Scientist: An arginine on one of the target's strands reaches both the backbone and a side chain of our antibody's light chain. The target is a RimJ/RimL family protein N-acetyltransferase from Microbacteriaceae, and the binder is an Fv, numbered sequentially along each chain.

Target: MVRPVTLSSPLLRLDQLLPADAERVYEYCQDPIFERYLHIPWPYQRSDADSFVSGYIPAAWAADSEYTWAVRDPETAQLLGVIGLRLPSASIGYWLGAPHRGHGHIPEAQRLVIEWAFANGVVDTISWQCLEGNMASARSARNAGFTFTGVGPAIQAHRDGTYPPSWHAVLRSSDTREPKDGWPLEQPLGDPPPGADSPAGCG

Starting design: VH: EVQLVESGGGLVQPGGSLRLSCAASGFTVSKYLMNWVRQAPGKGLEWVSYITGDDGDTYYADSVKGRFTISRDNAKNSLYLQMNSLRAEDTAVYYCARWRLHSSKKNNKEHWGQGTLVTVSS VL: DIQLTQSPSSLSASVGDRVTITCQASQDIDNFLNWYQQKPGKAPKLLIYDADYLQTGVPSRFSGSGSGTDFTFTISSLQPEDIATYYCQQHYFFYAFTFGGGTKVEIK

Predicted structure:
Amino acid sequence: MVRPVTLSSPLLRLDQLLPADAERVYEYCQDPIFERYLHIPWPYQRSDADSFVSGYIPAAWAADSEYTWAVRDPETAQLLGVIGLRLPSASIGYWLGAPHRGHGHIPEAQRLVIEWAFANGVVDTISWQCLEGNMASARSARNAGFTFTGVGPAIQAHRDGTYPPSWHAVLRSSDTREPKDGWPLEQPLGDPPPGADSPAGCG
Amino acid sequence: EVQLVESGGGLVQPGGSLRLSCAASGFTVSKYLMNWVRQAPGKGLEWVSYITGDDGDTYYADSVKGRFTISRDNAKNSLYLQMNSLRAEDTAVYYCARWRLHSSKKNNKEHWGQGTLVTVSS
Amino acid sequence: DIQLTQSPSSLSASVGDRVTITCQASQDIDNFLNWYQQKPGKAPKLLIYDADYLQTGVPSRFSGSGSGTDFTFTISSLQPEDIATYYCQQHYFFYAFTFGGGTKVEIK
Repeated sequence: MVRPVTLSSPLLRLDQLLPADAERVYEYCQDPIFERYLHIPWPYQRSDADSFVSGYIPAAWAADSEYTWAVRDPETAQLLGVIGLRLPSASIGYWLGAPHRGHGHIPEAQRLVIEWAFANGVVDTISWQCLEGNMASARSARNAGFTFTGVGPAIQAHRDGTYPPSWHAVLRSSDTREPKDGWPLEQPLGDPPPGADSPAGCG
Repeated sequence: EVQLVESGGGLVQPGGSLRLSCAASGFTVSKYLMNWVRQAPGKGLEWVSYITGDDGDTYYADSVKGRFTISRDNAKNSLYLQMNSLRAEDTAVYYCARWRLHSSKKNNKEHWGQGTLVTVSS
Repeated sequence: DIQLTQSPSSLSASVGDRVTITCQASQDIDNFLNWYQQKPGKAPKLLIYDADYLQTGVPSRFSGSGSGTDFTFTISSLQPEDIATYYCQQHYFFYAFTFGGGTKVEIK
């Protein structure tokens, strides 16, 4: 059984969500982009945030079914977003509040979770997906070193009960972390545009 | 130079209220994690509350939740602690403190005020 | 919740002595442990952060080590101005500033 852990770097602190975080989660989840790209309840209610922070996340840690971290600024302590790893699929998912996108937070958060998961033998392969056309999320995954594997149905149903066409990628523990070719992005490979940290992985 | 000065402590009866202030100079309060920590006479340190830099989200120890409110006034560059429904066990010296910045920044030291005494007694 | 146990609760030593204080956490807290000095009538002062990093302006005779559950704070050569109470403090789980019970250091 994996106990909750804190992960850190000079740029980010990944730790546990607290009941008091629910108000900020609620405010961030009002962003219309979440309706489009995440399968969270919509309209998102304060009770959804309370349930997520104080119910779902602690229960998932205890059951080893999903590990979710708060993404925080290590100096101000402010909540920037969340990142998670769902098992047994080893699916990574994340979102940032709108003001905190485009600053490299998601690639750094992914690195911390991936390195922890590989170092502790949690998994040896991480999977990633997003709805087809989510360019910002795809660029973030490519920049974290994921290998694109193709287009296929979403692993989880969207709000309308369908499994829409989704982009899929994997990262193996033995892989380099350099961006790789083969992504369905306009060539050549380059820096992500503003807003590159769009939500991914249906968290 | 960074300076933190607490004020507003005093003697109060159980059930009463006090408002503590922490005047800051040499830095912008709203850009830092700011804390209240207390120390009962002859006892160790106990964290009370903090307010995050930038967004200003607030967090409280279980012992004070619902009774104490942390806030800041950016125009006055000050941190506050509103203490309601005071109890004898709230008797302590109250310190404000600024959380340290990343090590690569100038003025990355953690700073504490000198404290203000709150006595809750009949 | 995390408990921090400091040992000893007090000690006396001579000027120039090596002083060692320990802090044991009730669970693994990685390196998320700080050390503070508090002189009588004064506010606490951060000396060591994240187990072994010396805060800017703190004399090099102070050091810290350890990770996981067992942490050590050392004064390599005790000076008269080091008379104080020393506290360990953790920030691993975000209940901020859970402190140890303190270790009072005196000169013989």

Colleague: That arginine is R13. Every structure and outcome here is computed, so effects on binding are plausible guesses with no measurement behind them.

Scientist: What happens with heavy Y59L plus light Y92K+F93L?

Colleague: The variant ranks far lower, and we keep the starting design. Heavy Y59 packs on target L18, A20 and D21 and hydrogen-bonds to D21. Light Y92 lies against target V5 and T6, bonding to T6 and R13, while light F93 rests on target P4 and Q16. With all three rings gone, no reliable pose emerges, and the blame can't be divided.

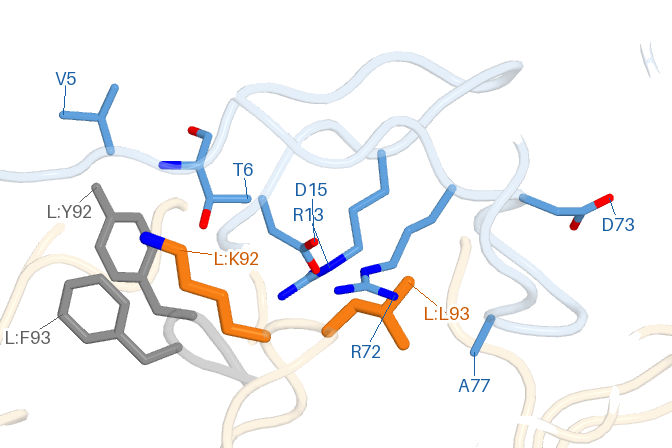
Light Y92K+F93L overlaid on the earlier pose near target V5, T6 and R13, with old side chains gray, new ones orange and target residues blue. Only one of the repeated predictions is pictured each time, with dashes for its possible hydrogen bonds; the text counts only contacts that most of the models share.

Scientist: And heavy K31H, in CDR-H1?

Colleague: Predicted affinity decreases, so the lysine stays. Either side chain only grazes target T76. Heavy D55 loses its backbone hydrogen bond to target Q78, but the local contacts don't explain why.

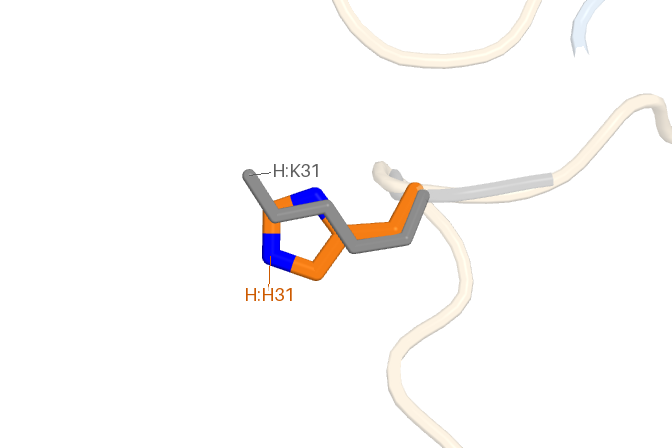
Heavy K31H, with no target residue close enough to draw.

Scientist: What about light F93Q, in CDR-L3?

Colleague: It ranks higher and becomes the best design so far. The glutamine gives up the ring's packing on target P4 and Q16 and just brushes R13. Elsewhere, heavy R100 gains a salt bridge to target E75, heavy Y32 packs against that glutamate, and heavy L101 shifts from E75 to R13. I infer that losing the ring lets the heavy chain settle more favorably.

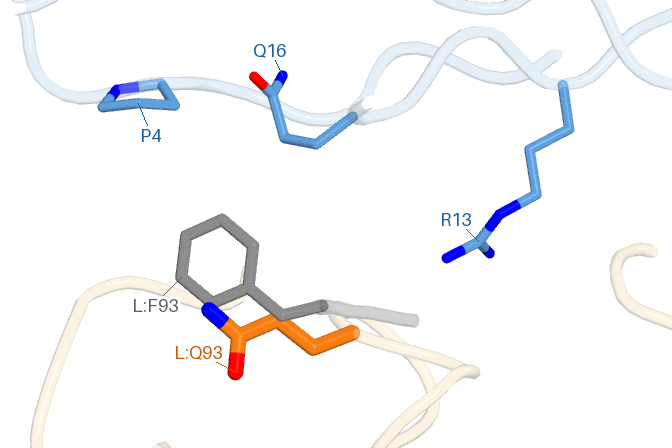
Light F93Q beside target P4, R13 and Q16.

Scientist: On that background, how does heavy L33H+D57F+R100L fare?

Colleague: Predicted affinity decreases sharply, and we drop it. Heavy H33 keeps the leucine's backbone bond to target E75 and its packing on A77, adding T76. But heavy F57 and L100 replace salt bridges to target R24 and E75 with plain packing, and heavy Y32 leaves E75. Greasy partners may suit those charges poorly, though no mutation is isolated.

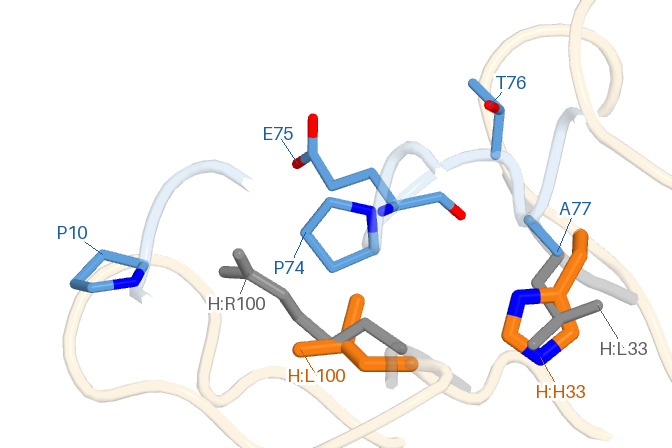
Heavy L33H+R100L near target P74, E75, T76 and A77.

Scientist: And heavy R100S+H102T+S104G, all in CDR-H3?

Colleague: This variant ranks higher, and we carry it forward as the best design so far. Heavy S100 trades the salt bridge for a hydrogen bond to target E75. Heavy T102 bonds to E75 too, where the histidine packs on target S9, P10 and P74. Heavy S103 gains a bond to target S8, while position 104 has no lasting contact either way. Small hydroxyl side chains seem to suit the carboxylate, but the credit belongs to the set.

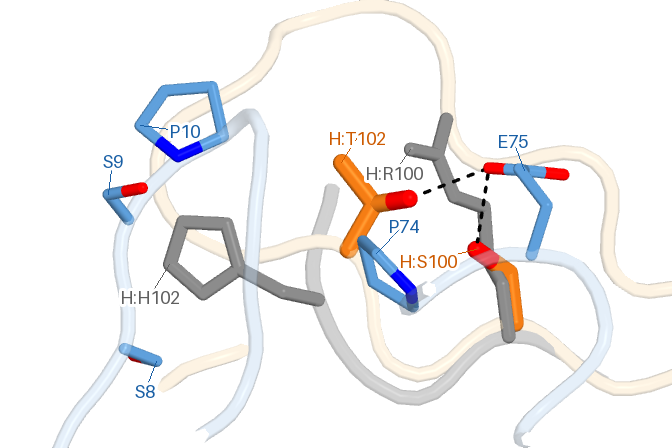
Heavy R100S+H102T near target S8, S9, P10, P74 and E75.

Scientist: What does heavy N107D do, further along that loop?

Colleague: Predicted affinity is essentially unchanged, so we keep the asparagine. Neither residue holds a steady contact with the target, which probably leaves the added charge little to act on.

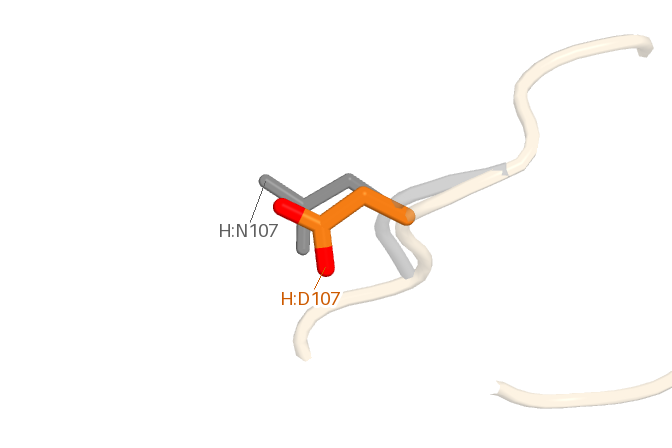
Heavy N107D, with no target residue within drawing range.

Scientist: How about light Y95L?

Colleague: It ranks about level and isn't adopted. Leucine packs on target L18 just as tyrosine does, suggesting that a hydrophobic surface is enough there. Heavy S103 gains a bond to the backbone of target S9, while light F94 loses touch with target D15.

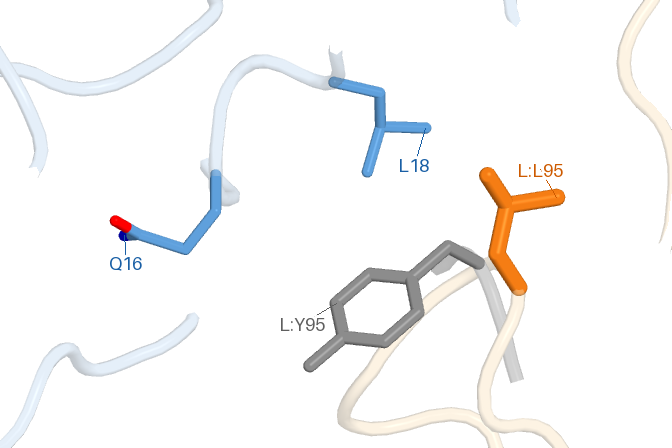
Light Y95L beside target Q16 and L18.

Scientist: And light F32D, in CDR-L1?

Colleague: Predicted affinity decreases steeply, so the phenylalanine stays. Its ring packs on target T6 and S8, and with aspartate the complex has no trustworthy pose. A short, charged side chain presumably can't replace that broad face.

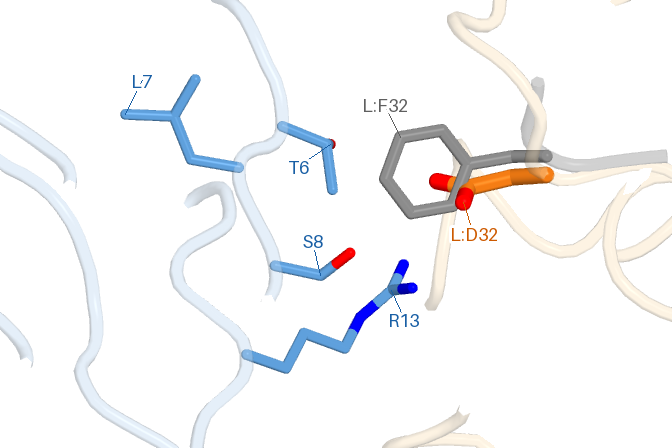
Light F32D overlaid on the earlier pose near target T6, L7, S8 and R13.

Scientist: What comes of heavy D54G, in CDR-H2?

Colleague: The ranking hardly moves, and the best design so far stands. The aspartate only skims target T76 and Q78, and glycine skims Q78, so there seems little to lose. Heavy L101 picks up target A77, while light F94 leaves D15.

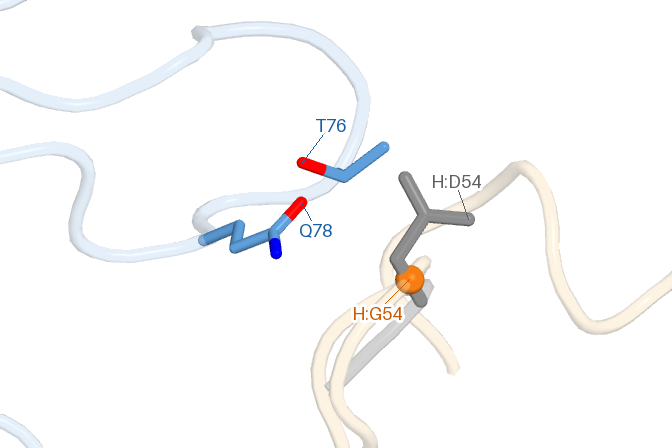
Heavy D54G beside target T76 and Q78.

Scientist: Suppose heavy D54G comes as heavy D54G+S103A plus light A96P?

Colleague: Predicted affinity holds about steady, and none is kept. Heavy G54 remains marginal, and light 96 has no stable target contact as alanine or proline. Heavy A103 loses the serine's hydrogen bond to target S8 and merely grazes S8, S9 and P10, so that bond looks dispensable.

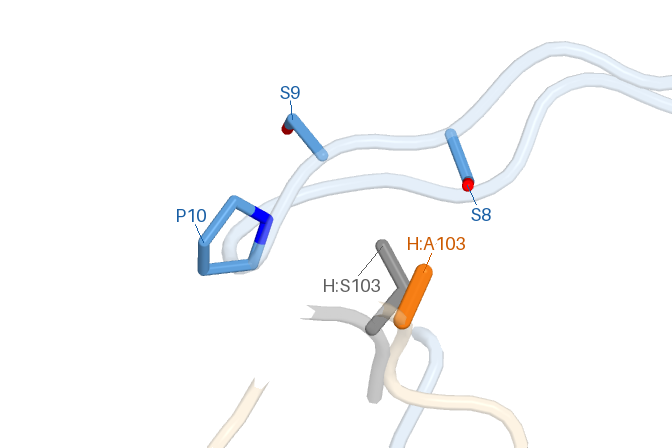
Heavy S103A near target S8, S9 and P10.

Scientist: What about light Y92F?

Colleague: It ranks much the same, so tyrosine remains. Phenylalanine keeps the packing on target V5 and T6 and the bonds from its own backbone to T6 and R13. The hydroxyl's bond to the T6 backbone goes, as does light F94's contact with target D15. Apparently the hydroxyl adds little.

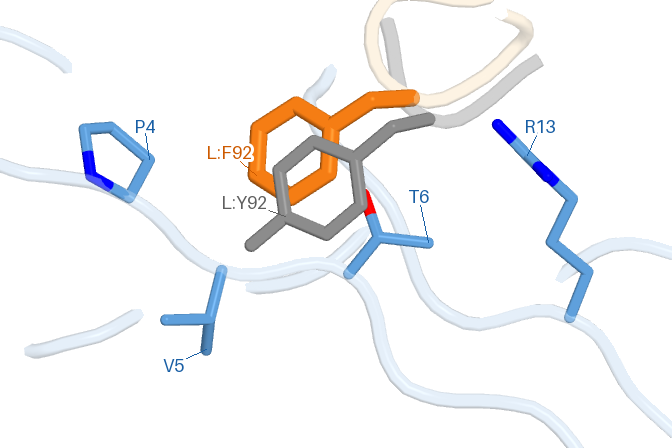
Light Y92F near target P4, V5, T6 and R13.

Scientist: And light F32L?

Colleague: That ranks far lower and is set aside. Leucine still touches target T6 but no longer reaches S8. Light Y92 also loses its packing on target V5 and its backbone bond to T6, and heavy Y59 comes off target L18. Being hydrophobic seems insufficient here, and the ring may also brace its neighbors.

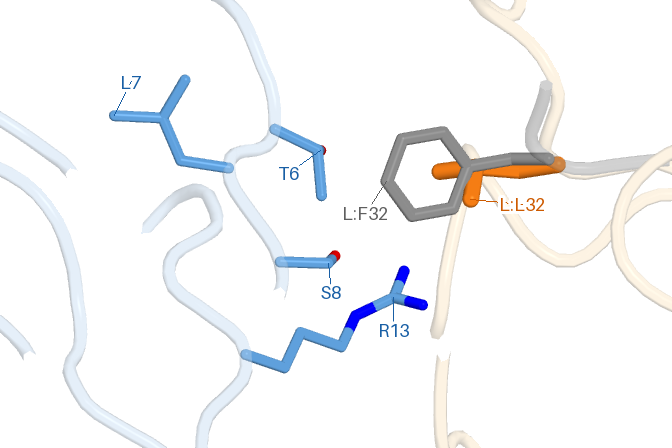
Light F32L beside target T6, L7, S8 and R13.

Scientist: How does heavy L101D plus light F32Y+H91R turn out?

Colleague: There is a large decrease in predicted affinity, and we leave it behind. The antibody takes a different pose. Heavy L101 packs on target R13 and P74 and pairs backbones with P74, whereas the aspartate sits by target H103 and H105. Light Y32 moves from target T6 and S8 to R24, Q78 and L79. Light R91 bonds to target R24, abandoning the histidine's bonds to R13. Charge repulsion near R13 is plausible, but any of the three could be responsible.

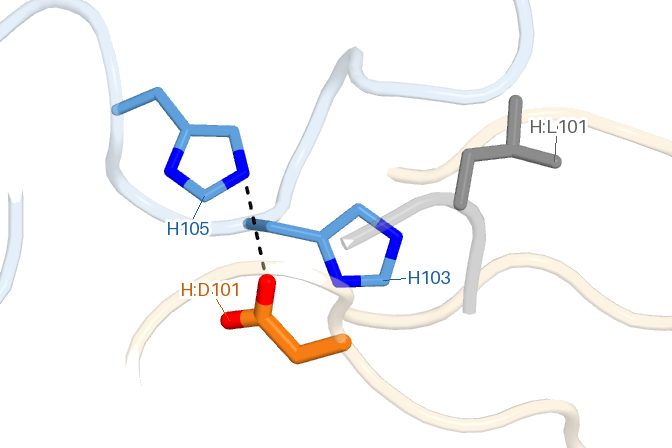
Heavy L101D near target H103 and H105, with the old binder overlaid on the new pose.

Scientist: And heavy L33F+G53R+S103P?

Colleague: The variant ranks much lower and isn't retained. No dependable pose forms. In the best design so far, heavy L33 and G53 pair backbones with target E75 and T76, L33 packs on A77, and heavy S103 bonds to target S8. Bulkier residues might crowd that close approach, and proline might distort CDR-H3, but their effects can't be separated.

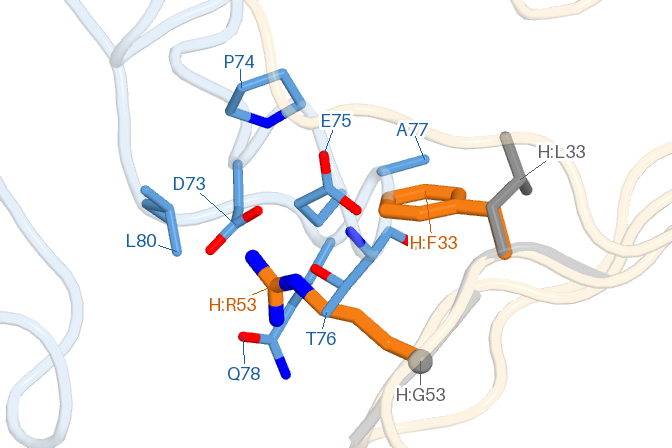
Heavy L33F+G53R overlaid on the earlier pose near target E75, T76, A77 and Q78.

Scientist: Which design is best overall, then?

Colleague: The one with light F93Q and heavy R100S+H102T+S104G. It ranks far higher than the start, and its interface is confidently predicted.

Final design: VH: EVQLVESGGGLVQPGGSLRLSCAASGFTVSKYLMNWVRQAPGKGLEWVSYITGDDGDTYYADSVKGRFTISRDNAKNSLYLQMNSLRAEDTAVYYCARWSLTSGKKNNKEHWGQGTLVTVSS VL: DIQLTQSPSSLSASVGDRVTITCQASQDIDNFLNWYQQKPGKAPKLLIYDADYLQTGVPSRFSGSGSGTDFTFTISSLQPEDIATYYCQQHYQFYAFTFGGGTKVEIK

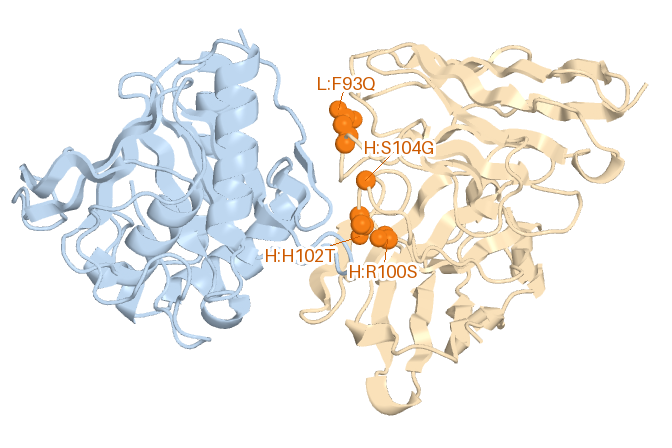
The whole final complex, target pale blue and binder pale orange, with side chains that differ from the start as orange spheres.

Scientist: So what does this target want from a binder?

Colleague: Most clearly, the predictions favor phenylalanine at light 32, against target T6 and S8. They also favor an aromatic at light 92 over target V5 and T6, and glutamine over phenylalanine at light 93. Either tyrosine or leucine at light 95 covers target L18.

With less certainty, since these change only in groups, they favor small hydroxyl residues at heavy 100 and 102 for target E75, and heavy L33, G53 and L101 pairing with the backbone from P74 to T76. The same caution applies to light H91 at target R13, heavy Y59 at D21, and heavy D57, which joins the untested D55 at R24.

Avoid aspartate or leucine at light 32 and histidine at heavy 31, and be wary of crowding the E75 loop or giving the target's charges only greasy partners. The mutations tried at heavy 54 and 107 offer no predicted gain.